Side-chain changes in a minibinder against an adenine-specific DNA methyltransferase

The target was an adenine-specific DNA methyltransferase with the sequence: MKYDIIYADPPWAYRQKGRGAAENHYPVMTTDELIRLPIRDIASDKAICFMWATFPNYMEAVRLMQAWGFEYKTAAFIWVKKYPKSDAHVVGMGAYTRANAEPLLIGISKATRAKQQVISRSIRQIVETNEPEVVEAPKEQHSKKPAIFRNKITELLGDVSRIELFARQRFPGWHAWGNEVESDIILPVQIG

The starting design was an 88-residue minibinder with the sequence: SNKAQILALIIFDKVMGMVLSDDPEERKELKKQADEALKALEEEAEKMGDKKMQQFIKEYKELMKLIDKLPKEEFMEKVFNLFSKVLL

Predicted structure:
């Protein structure tokens, strides 16, 4: 099956470096392992990739997206983490830290240009404005990304084939692939 | 501040786009957007008395003079190191 939307939150290996013991028990992948995933086999010729990054892994995310066959364009959204009501005074006392925002990057399949495919109007508008939508949403448990972003992607693109890679839960209308869910597809790491 | 962090991240995204783009018109638009965000960042940093961010802005302006004078990989390494001072 080919997907028009590839939505991913890759388990970057180095995000665990500062914690030590978690490295042996946490399901992270190196950039080389991520690059070898056969994403081209599941991406349609008009596929759009949405990939979560943080500032430390921004360049790796761009490289990965490009290795998967997408042209990086911009950050489509910036998630600004919002503290729960119980922590509102901590935020107000200058607890605004540098790790409070995460970009959701957008890339367009290279096959789109090669085969002269038409990009949807909503995606053209995002990439032509080159200005990310800033979204304030609460931080969720276990580093999960807010569910609202799946809704925002669906509002942009409609009822098209869509998969979440490295999914940590299933969501209605989305196929899923990941070690923590019942996967809808098989993605073996390719050698070479 | 939160606003300053968001603006810095937006500027970083625009600079990344400028370095990766071979389209002069796309690069021109990205530069315009980076400059607009930088102006907003200057205003926010002055309003908040944020001397660390004011120093970053000074260094950013000097670094951007080199965008087409250094190899792309070397330039992006310098950009990443500079933005790390305010985004990490």
């Amino acid at each position: 099956m080919k997907y028009d939307i590839i939505y991913a939150d890759p388990p970057w290996a180095y995000r665990q470096k500062g914690r030590g013991a978690a490295e042996n028990h946490y399901p992270v992948m190196t950039t080389d392992e991520l690059i070898r995933l056969p994403i081209r086999d599941i991406a349609s010729d008009k596929a759009i990739c949405f990939m979560w990054a943080t500032f430390p892994n921004y360049m790796e995310a761009v490289r990965l997206m490009q290795a998967w066959g997408f042209e990086y364009k911009t950050a489509a959204f910036i998630w600004v983490k919002k503290y729960p009501k119980s922590d509102a005074h901590v935020v107000g006392m200058g607890a605004y830290t540098r790790a409070n925002a995460e970009p959701l990057l957008i890339g367009i399949s290279k096959a789109t240009r090669a085969k002269q495919q038409v990009i949807s109007r909503s995606i053209r508008q995002i990439v032509e404005t080159n200005e990310p939508e800033v979204v304030e949403a609460p931080k969720e448990q276990h580093s999960k990304k807010p569910a609202i972003f799946r809704n925002k992607i669906t509002e942009l693109l409609g009822d098209v084939s869509r998969i979440e890679l490295f999914a940590r839960q299933r969501f209605p209308g989305w196929h899923a692939w990941g070690n923590e869910v019942e996967s809808d597809i098989i993605l073996p790491v390719q050698i070479g | 501040s939160n606003k300053a962090q968001i603006l810095a991240l937006i500027i970083f995204d625009k600079v990344m786009g400028m370095v990766l783009s071979d389209d002069p018109e796309e690069r021109k638009e990205l530069k315009k957007q980076a400059d607009e965000a930088l102006k907003a960042l200057e205003e926010e940093a002055e309003k908040m008395g944020d001397k660390k961010m004011q120093q970053f802005i000074k260094e950013y302006k000097e670094l951007m003079k080199l965008i087409d004078k250094l190899p792309k990989e070397e330039f992006m390494e310098k950009v990443f190191n500079l933005f790390s001072k305010v985004l990490l």

All structures and outcomes reported here were computational predictions, and none was tested experimentally.

The first variant carried L88W at the binder's C-terminus, where the leucine rested against target residues F55 and P56. It ranked far worse than the starting design, which remained the baseline. The complex could not be modelled with confidence, so the tryptophan's contacts were unknown. Its indole ring may have been too bulky for the space beside F55 and P56.

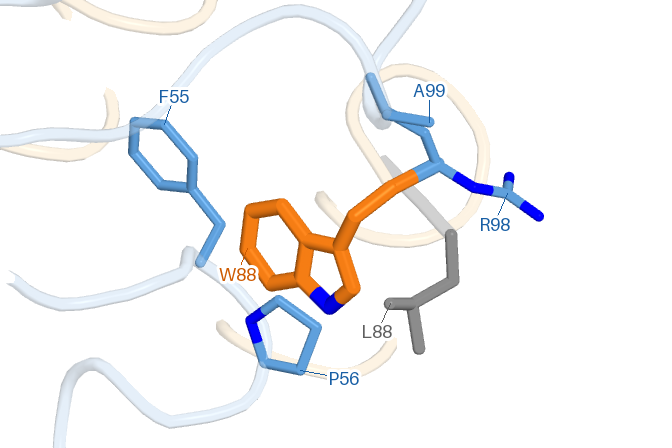
L88W near target F55, P56, R98 and A99, with the old side chain in gray, the new one in orange and target residues in blue. The close-ups each come from a single predicted structure, whose polar contacts are dashed; the discussion ignores those that don't recur across predictions.

The next variant combined M16I in helix 1 with F80Y in helix 4. M16 had touched target Y58, M59 and Y72, and F80 had lain against target F55 and P56. The pair was predicted to improve binding and became the baseline. I16 kept Y58 and M59, while Y80 retained the phenylalanine's partners, reached M59 and hydrogen-bonded to the target backbone at F55, Y58 and M59. Binder M76 also met M59. Closer packing around that methionine may have helped, although neither change could be credited alone.

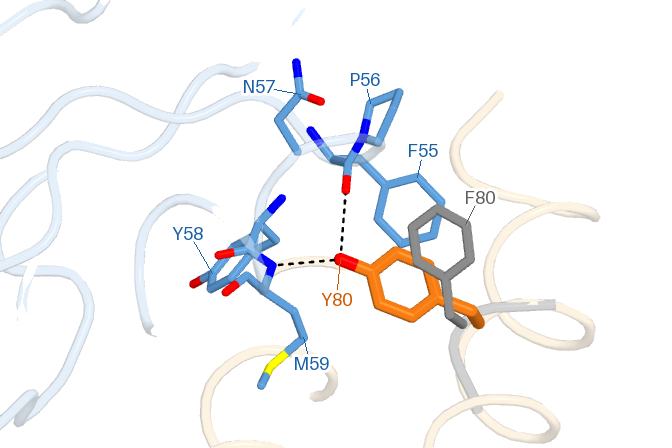
F80Y beside target residues F55 to M59.

F12L was then paired with S84D. Binder F12 had sat against the target's aromatic F55 and Y58, whereas S84 only grazed F55. Predicted affinity was far lower, and no reliable binding arrangement emerged. Loss of the aromatic ring, a carboxylate placed next to a nonpolar surface, or both could have been responsible.

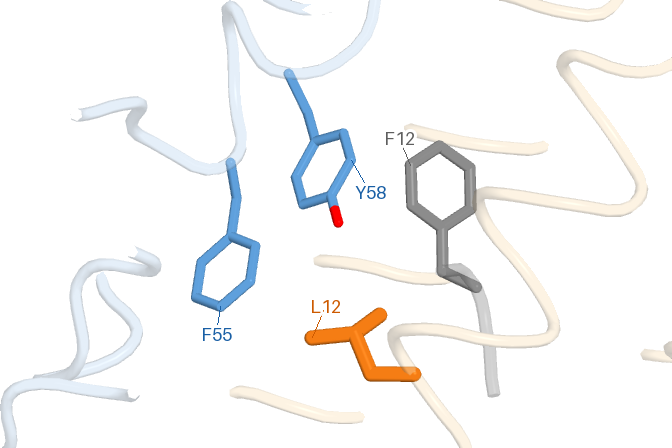
F12L with target F55 and Y58.

Another variant joined L9W to L87N. In the baseline, L9 contacted target Y58, I78 and A101, and L87 leaned on target F55. The variant ranked about the same and was not retained. W9 spread across target F55, Y58, I78 and P103, while N87 left F55 and only brushed target T97 and A99. The larger ring may have compensated for the packing lost at position 87, or each change may have mattered little.

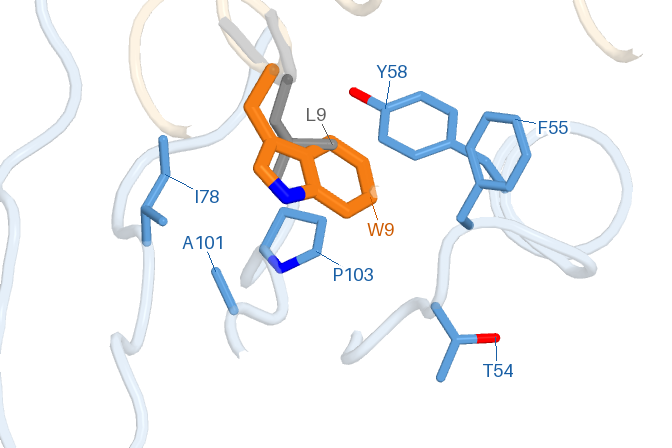
L9W among target F55, Y58, I78, A101 and P103.

L9R replaced the same leucine, which lay among target Y58, I78 and A101, with arginine. By the score, this variant was far inferior to the baseline. The binder could not be placed reliably on the target. A likely cause was the cost of burying a charged group in a largely hydrophobic site with no acidic partner.

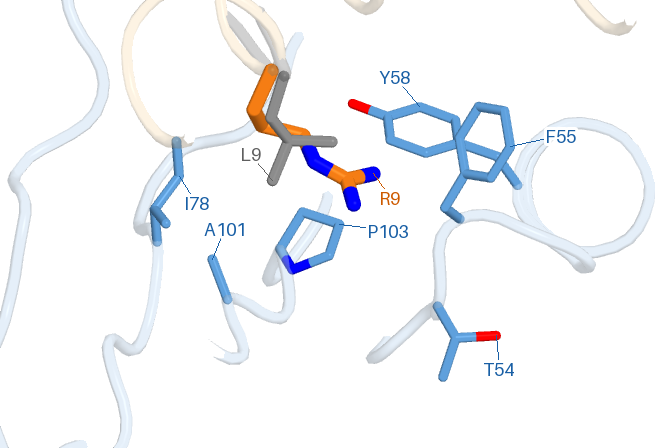
L9R laid onto the baseline's pose, with target F55, Y58, I78, A101 and P103.

Y80L altered the binder tyrosine that touched target F55, P56 and M59 and hydrogen-bonded to the nearby backbone. The change was predicted to impair binding. L80 reached only M59 and formed none of those hydrogen bonds, suggesting that a leucine could not cover this surface as an aromatic ring did.

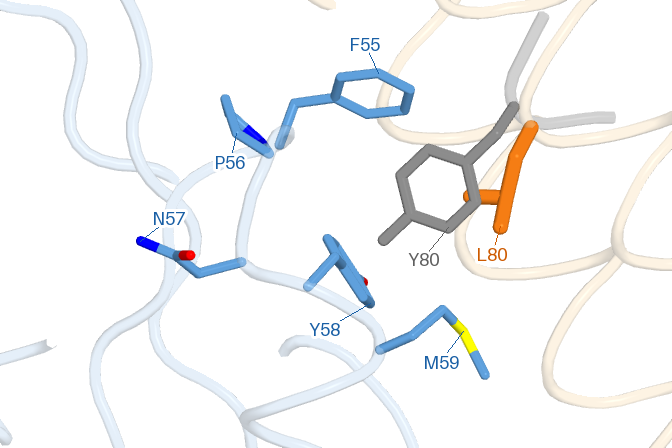
Y80L beside target residues F55 to M59.

F12M and L87V were introduced together, at binder positions that both contacted target F55, with F12 also touching target Y58. The variant ranked far worse, and its modelled complex was too uncertain for contacts to be assigned. Both variants lacking F12 had now fared badly, which pointed to a need for its ring, although each carried a second change.

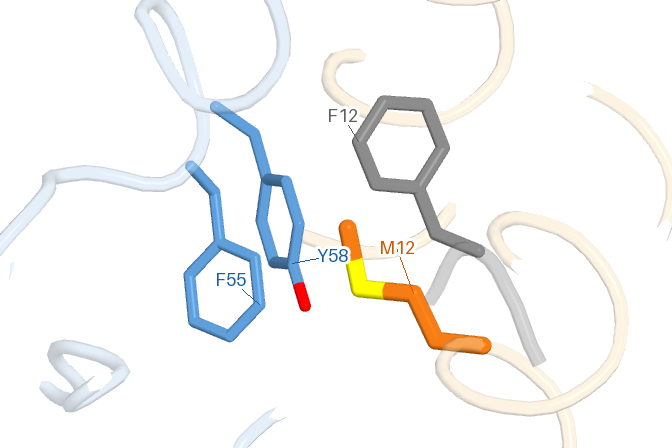
F12M with target F55 and Y58.

K31N changed a lysine in binder helix 2 that had no consistent contact with the target. Predicted affinity was higher, and the change was carried into the baseline. N31 likewise made no lasting contact, although binder L9 now touched target P103. The effect was presumably indirect, and the contacts did not clearly explain it.

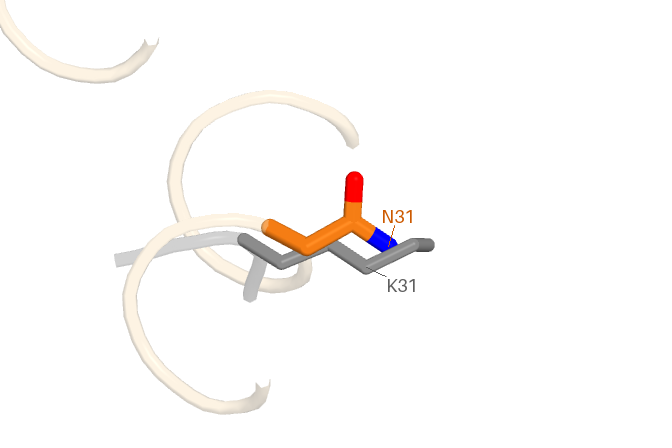
K31N, with no target residue near enough to be drawn.

D13T altered a helix 1 aspartate that hydrogen-bonded to target Y58, Y72 and T74. This variant was superior by the score and became the baseline. T13 gave up those side-chain bonds, settled against target Y58 and A75, and had a backbone hydrogen bond with Y72. Binder I16 and L20 regained contact with Y72, and binder E26 recovered a salt bridge to target K73. The aspartate's bonds may not have repaid the cost of stripping water from its charge, whereas a small neutral residue would be easier to bury.

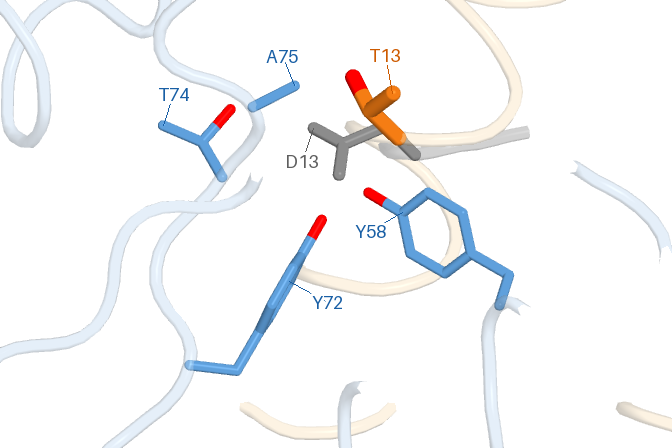
D13T among target Y58, Y72, T74 and A75.

V19T placed a hydroxyl at a helix 1 position where valine had no persistent target partner. Predicted affinity was essentially unchanged, and the valine was kept. T19 also stayed off the target. Contacts shifted elsewhere, with binder Q5 meeting target R98 and binder I6 losing target V134, but these shifts had no evident net effect.

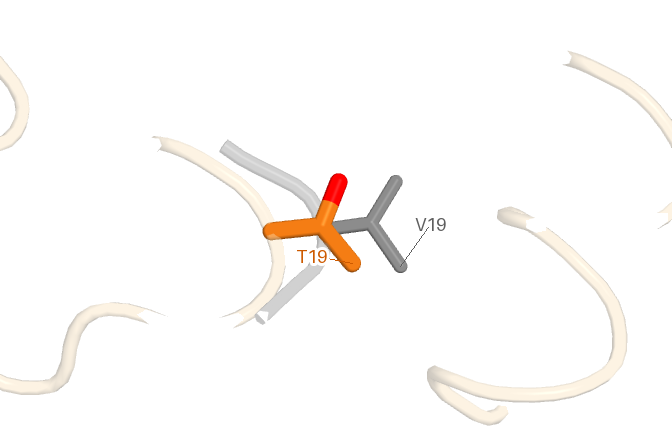
V19T, with no target residue within drawing distance.

In helix 3, L66Y replaced a binder leucine that lay outside the interface. The variant ranked level with the baseline and was set aside. The tyrosine gained no stable target contact, and the position appeared to accommodate the larger side chain without consequence.

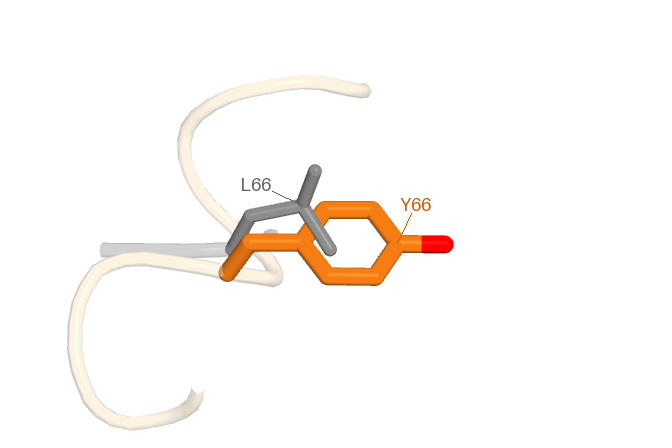
L66Y, with no target residue close enough to show.

N2M was next combined with Y80F. N2 had touched target A99, while Y80 lay against target F55 and M59 and hydrogen-bonded to the neighbouring backbone. By the score the variant was comparable to the baseline, which was retained. M2 contacted target N100, and F80 rested on target F55 and P56 without the hydrogen bonds. Unless the methionine masked a loss, the ring at position 80 seemed to matter more than its hydroxyl.

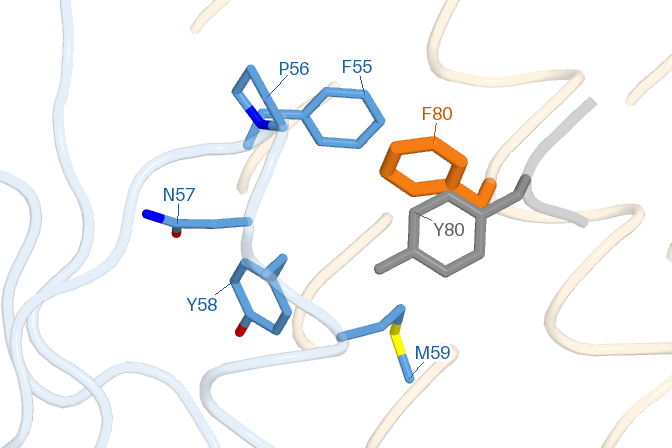
Y80F beside target residues F55 to M59.

L20I exchanged a binder leucine in contact with target Y72 for its isomer. The change was predicted to leave binding about the same and was not adopted. I20 still touched Y72, so either branching pattern apparently supplied enough nonpolar surface there.

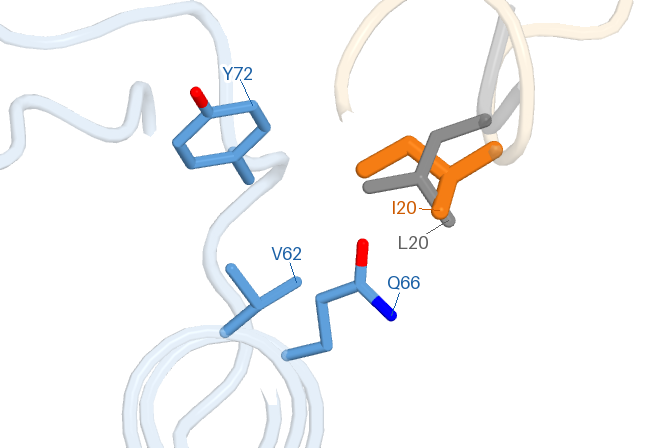
L20I near target V62, Q66 and Y72.

I6E and L87F were made together. I6 had been seated against target V80 and V134, and L87 against target F55. The pair ranked worse than the baseline. E6 still touched both valines but brought its negative charge near target E136, while F87 contacted target F55 and P56. Binder I10 lost target I78 and P132, and the backbone bond between binder T13 and target Y72 disappeared. Charge repulsion may have unsettled helix 1, although the bulkier residue at position 87 could also have contributed.

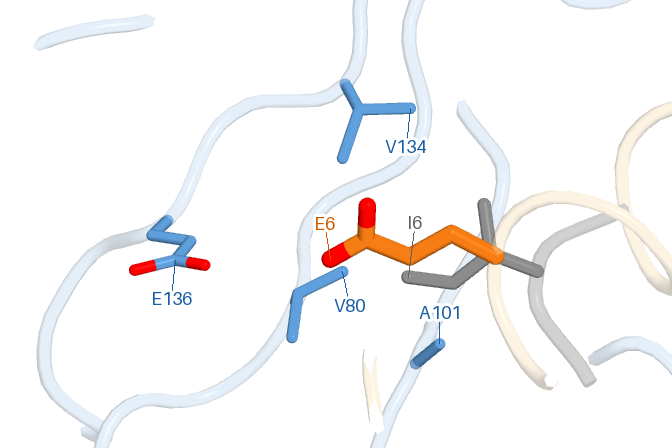
I6E among target V80, A101, V134 and E136.

Y80V and L87V put valine at two helix 4 positions that flanked target F55, with Y80 also engaging target M59 and the adjacent backbone. Predicted affinity was much lower. V80 had no stable partner, V87 only skimmed target R98, and binder I10 and T13 lost the same contacts as in the preceding variant. The valines were probably too short to reach F55, and their low helix propensity may have added to the cost. Their separate contributions could not be resolved.

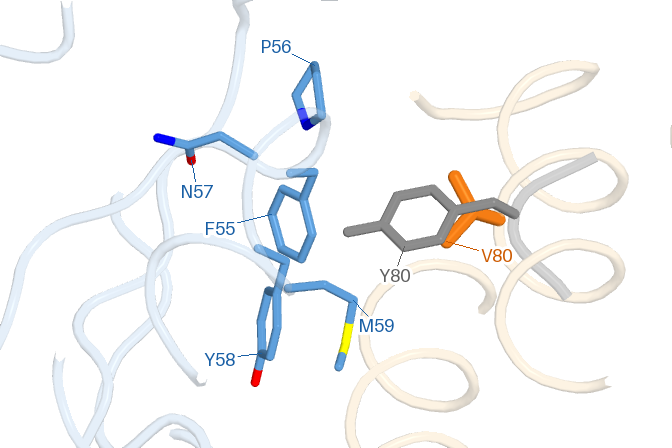
Y80V beside target residues F55 to M59.

E26Q substituted an amide for the helix 2 carboxylate that formed a salt bridge with target K73. The variant was inferior by the score. Q26 made only marginal contact with the lysine. Because glutamine and glutamate are similar in size, the negative charge was probably what mattered.

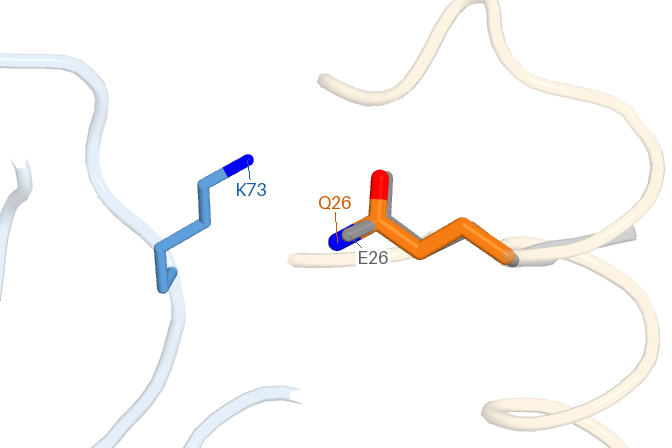
E26Q with target K73.

The best design overall carried D13T, M16I, K31N and F80Y. It ranked far better than the starting design, and its interface was predicted with confidence. Its sequence was: SNKAQILALIIFTKVIGMVLSDDPEERKELNKQADEALKALEEEAEKMGDKKMQQFIKEYKELMKLIDKLPKEEFMEKVYNLFSKVLL

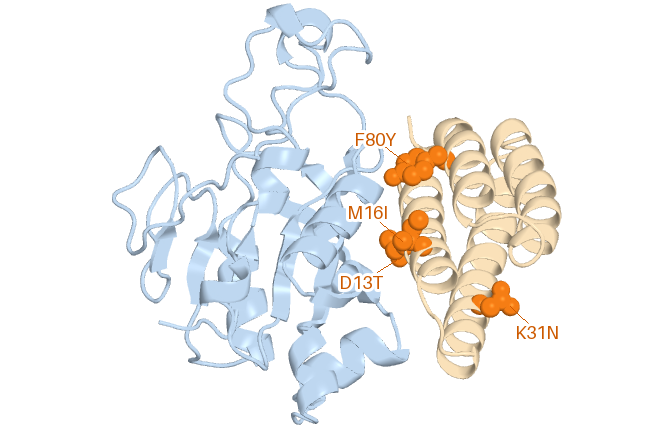
The whole final complex, with the target in pale blue, the binder in pale orange and the side chains that differ from the start as orange spheres.

Taken together, the predictions favored a largely nonpolar face built from binder helices 1 and 4. The target patch formed by F55, P56, Y58 and M59 was best served by an aromatic ring at binder position 80, either tyrosine or phenylalanine, and probably by phenylalanine at position 12, supported by binder M76, F83, L87 and L88. Along helix 1, the favored design set hydrophobic residues at positions 6, 9 and 10 against target I78, V80, A101, P132 and V134, and aliphatic residues at positions 16 and 20 against target Y72. Neutral threonine was preferred to aspartate at position 13, despite the aspartate's hydrogen bonds. An acid was favored at position 26, opposite target K73, and asparagine at position 31 for reasons that remained unclear.

The predictions disfavored arginine at binder position 9, tryptophan at position 88, an aliphatic residue at position 80 and loss of the charge at position 26. On the weaker evidence of paired changes, they also argued against acids at positions 6 and 84, valine at position 87 and replacement of F12.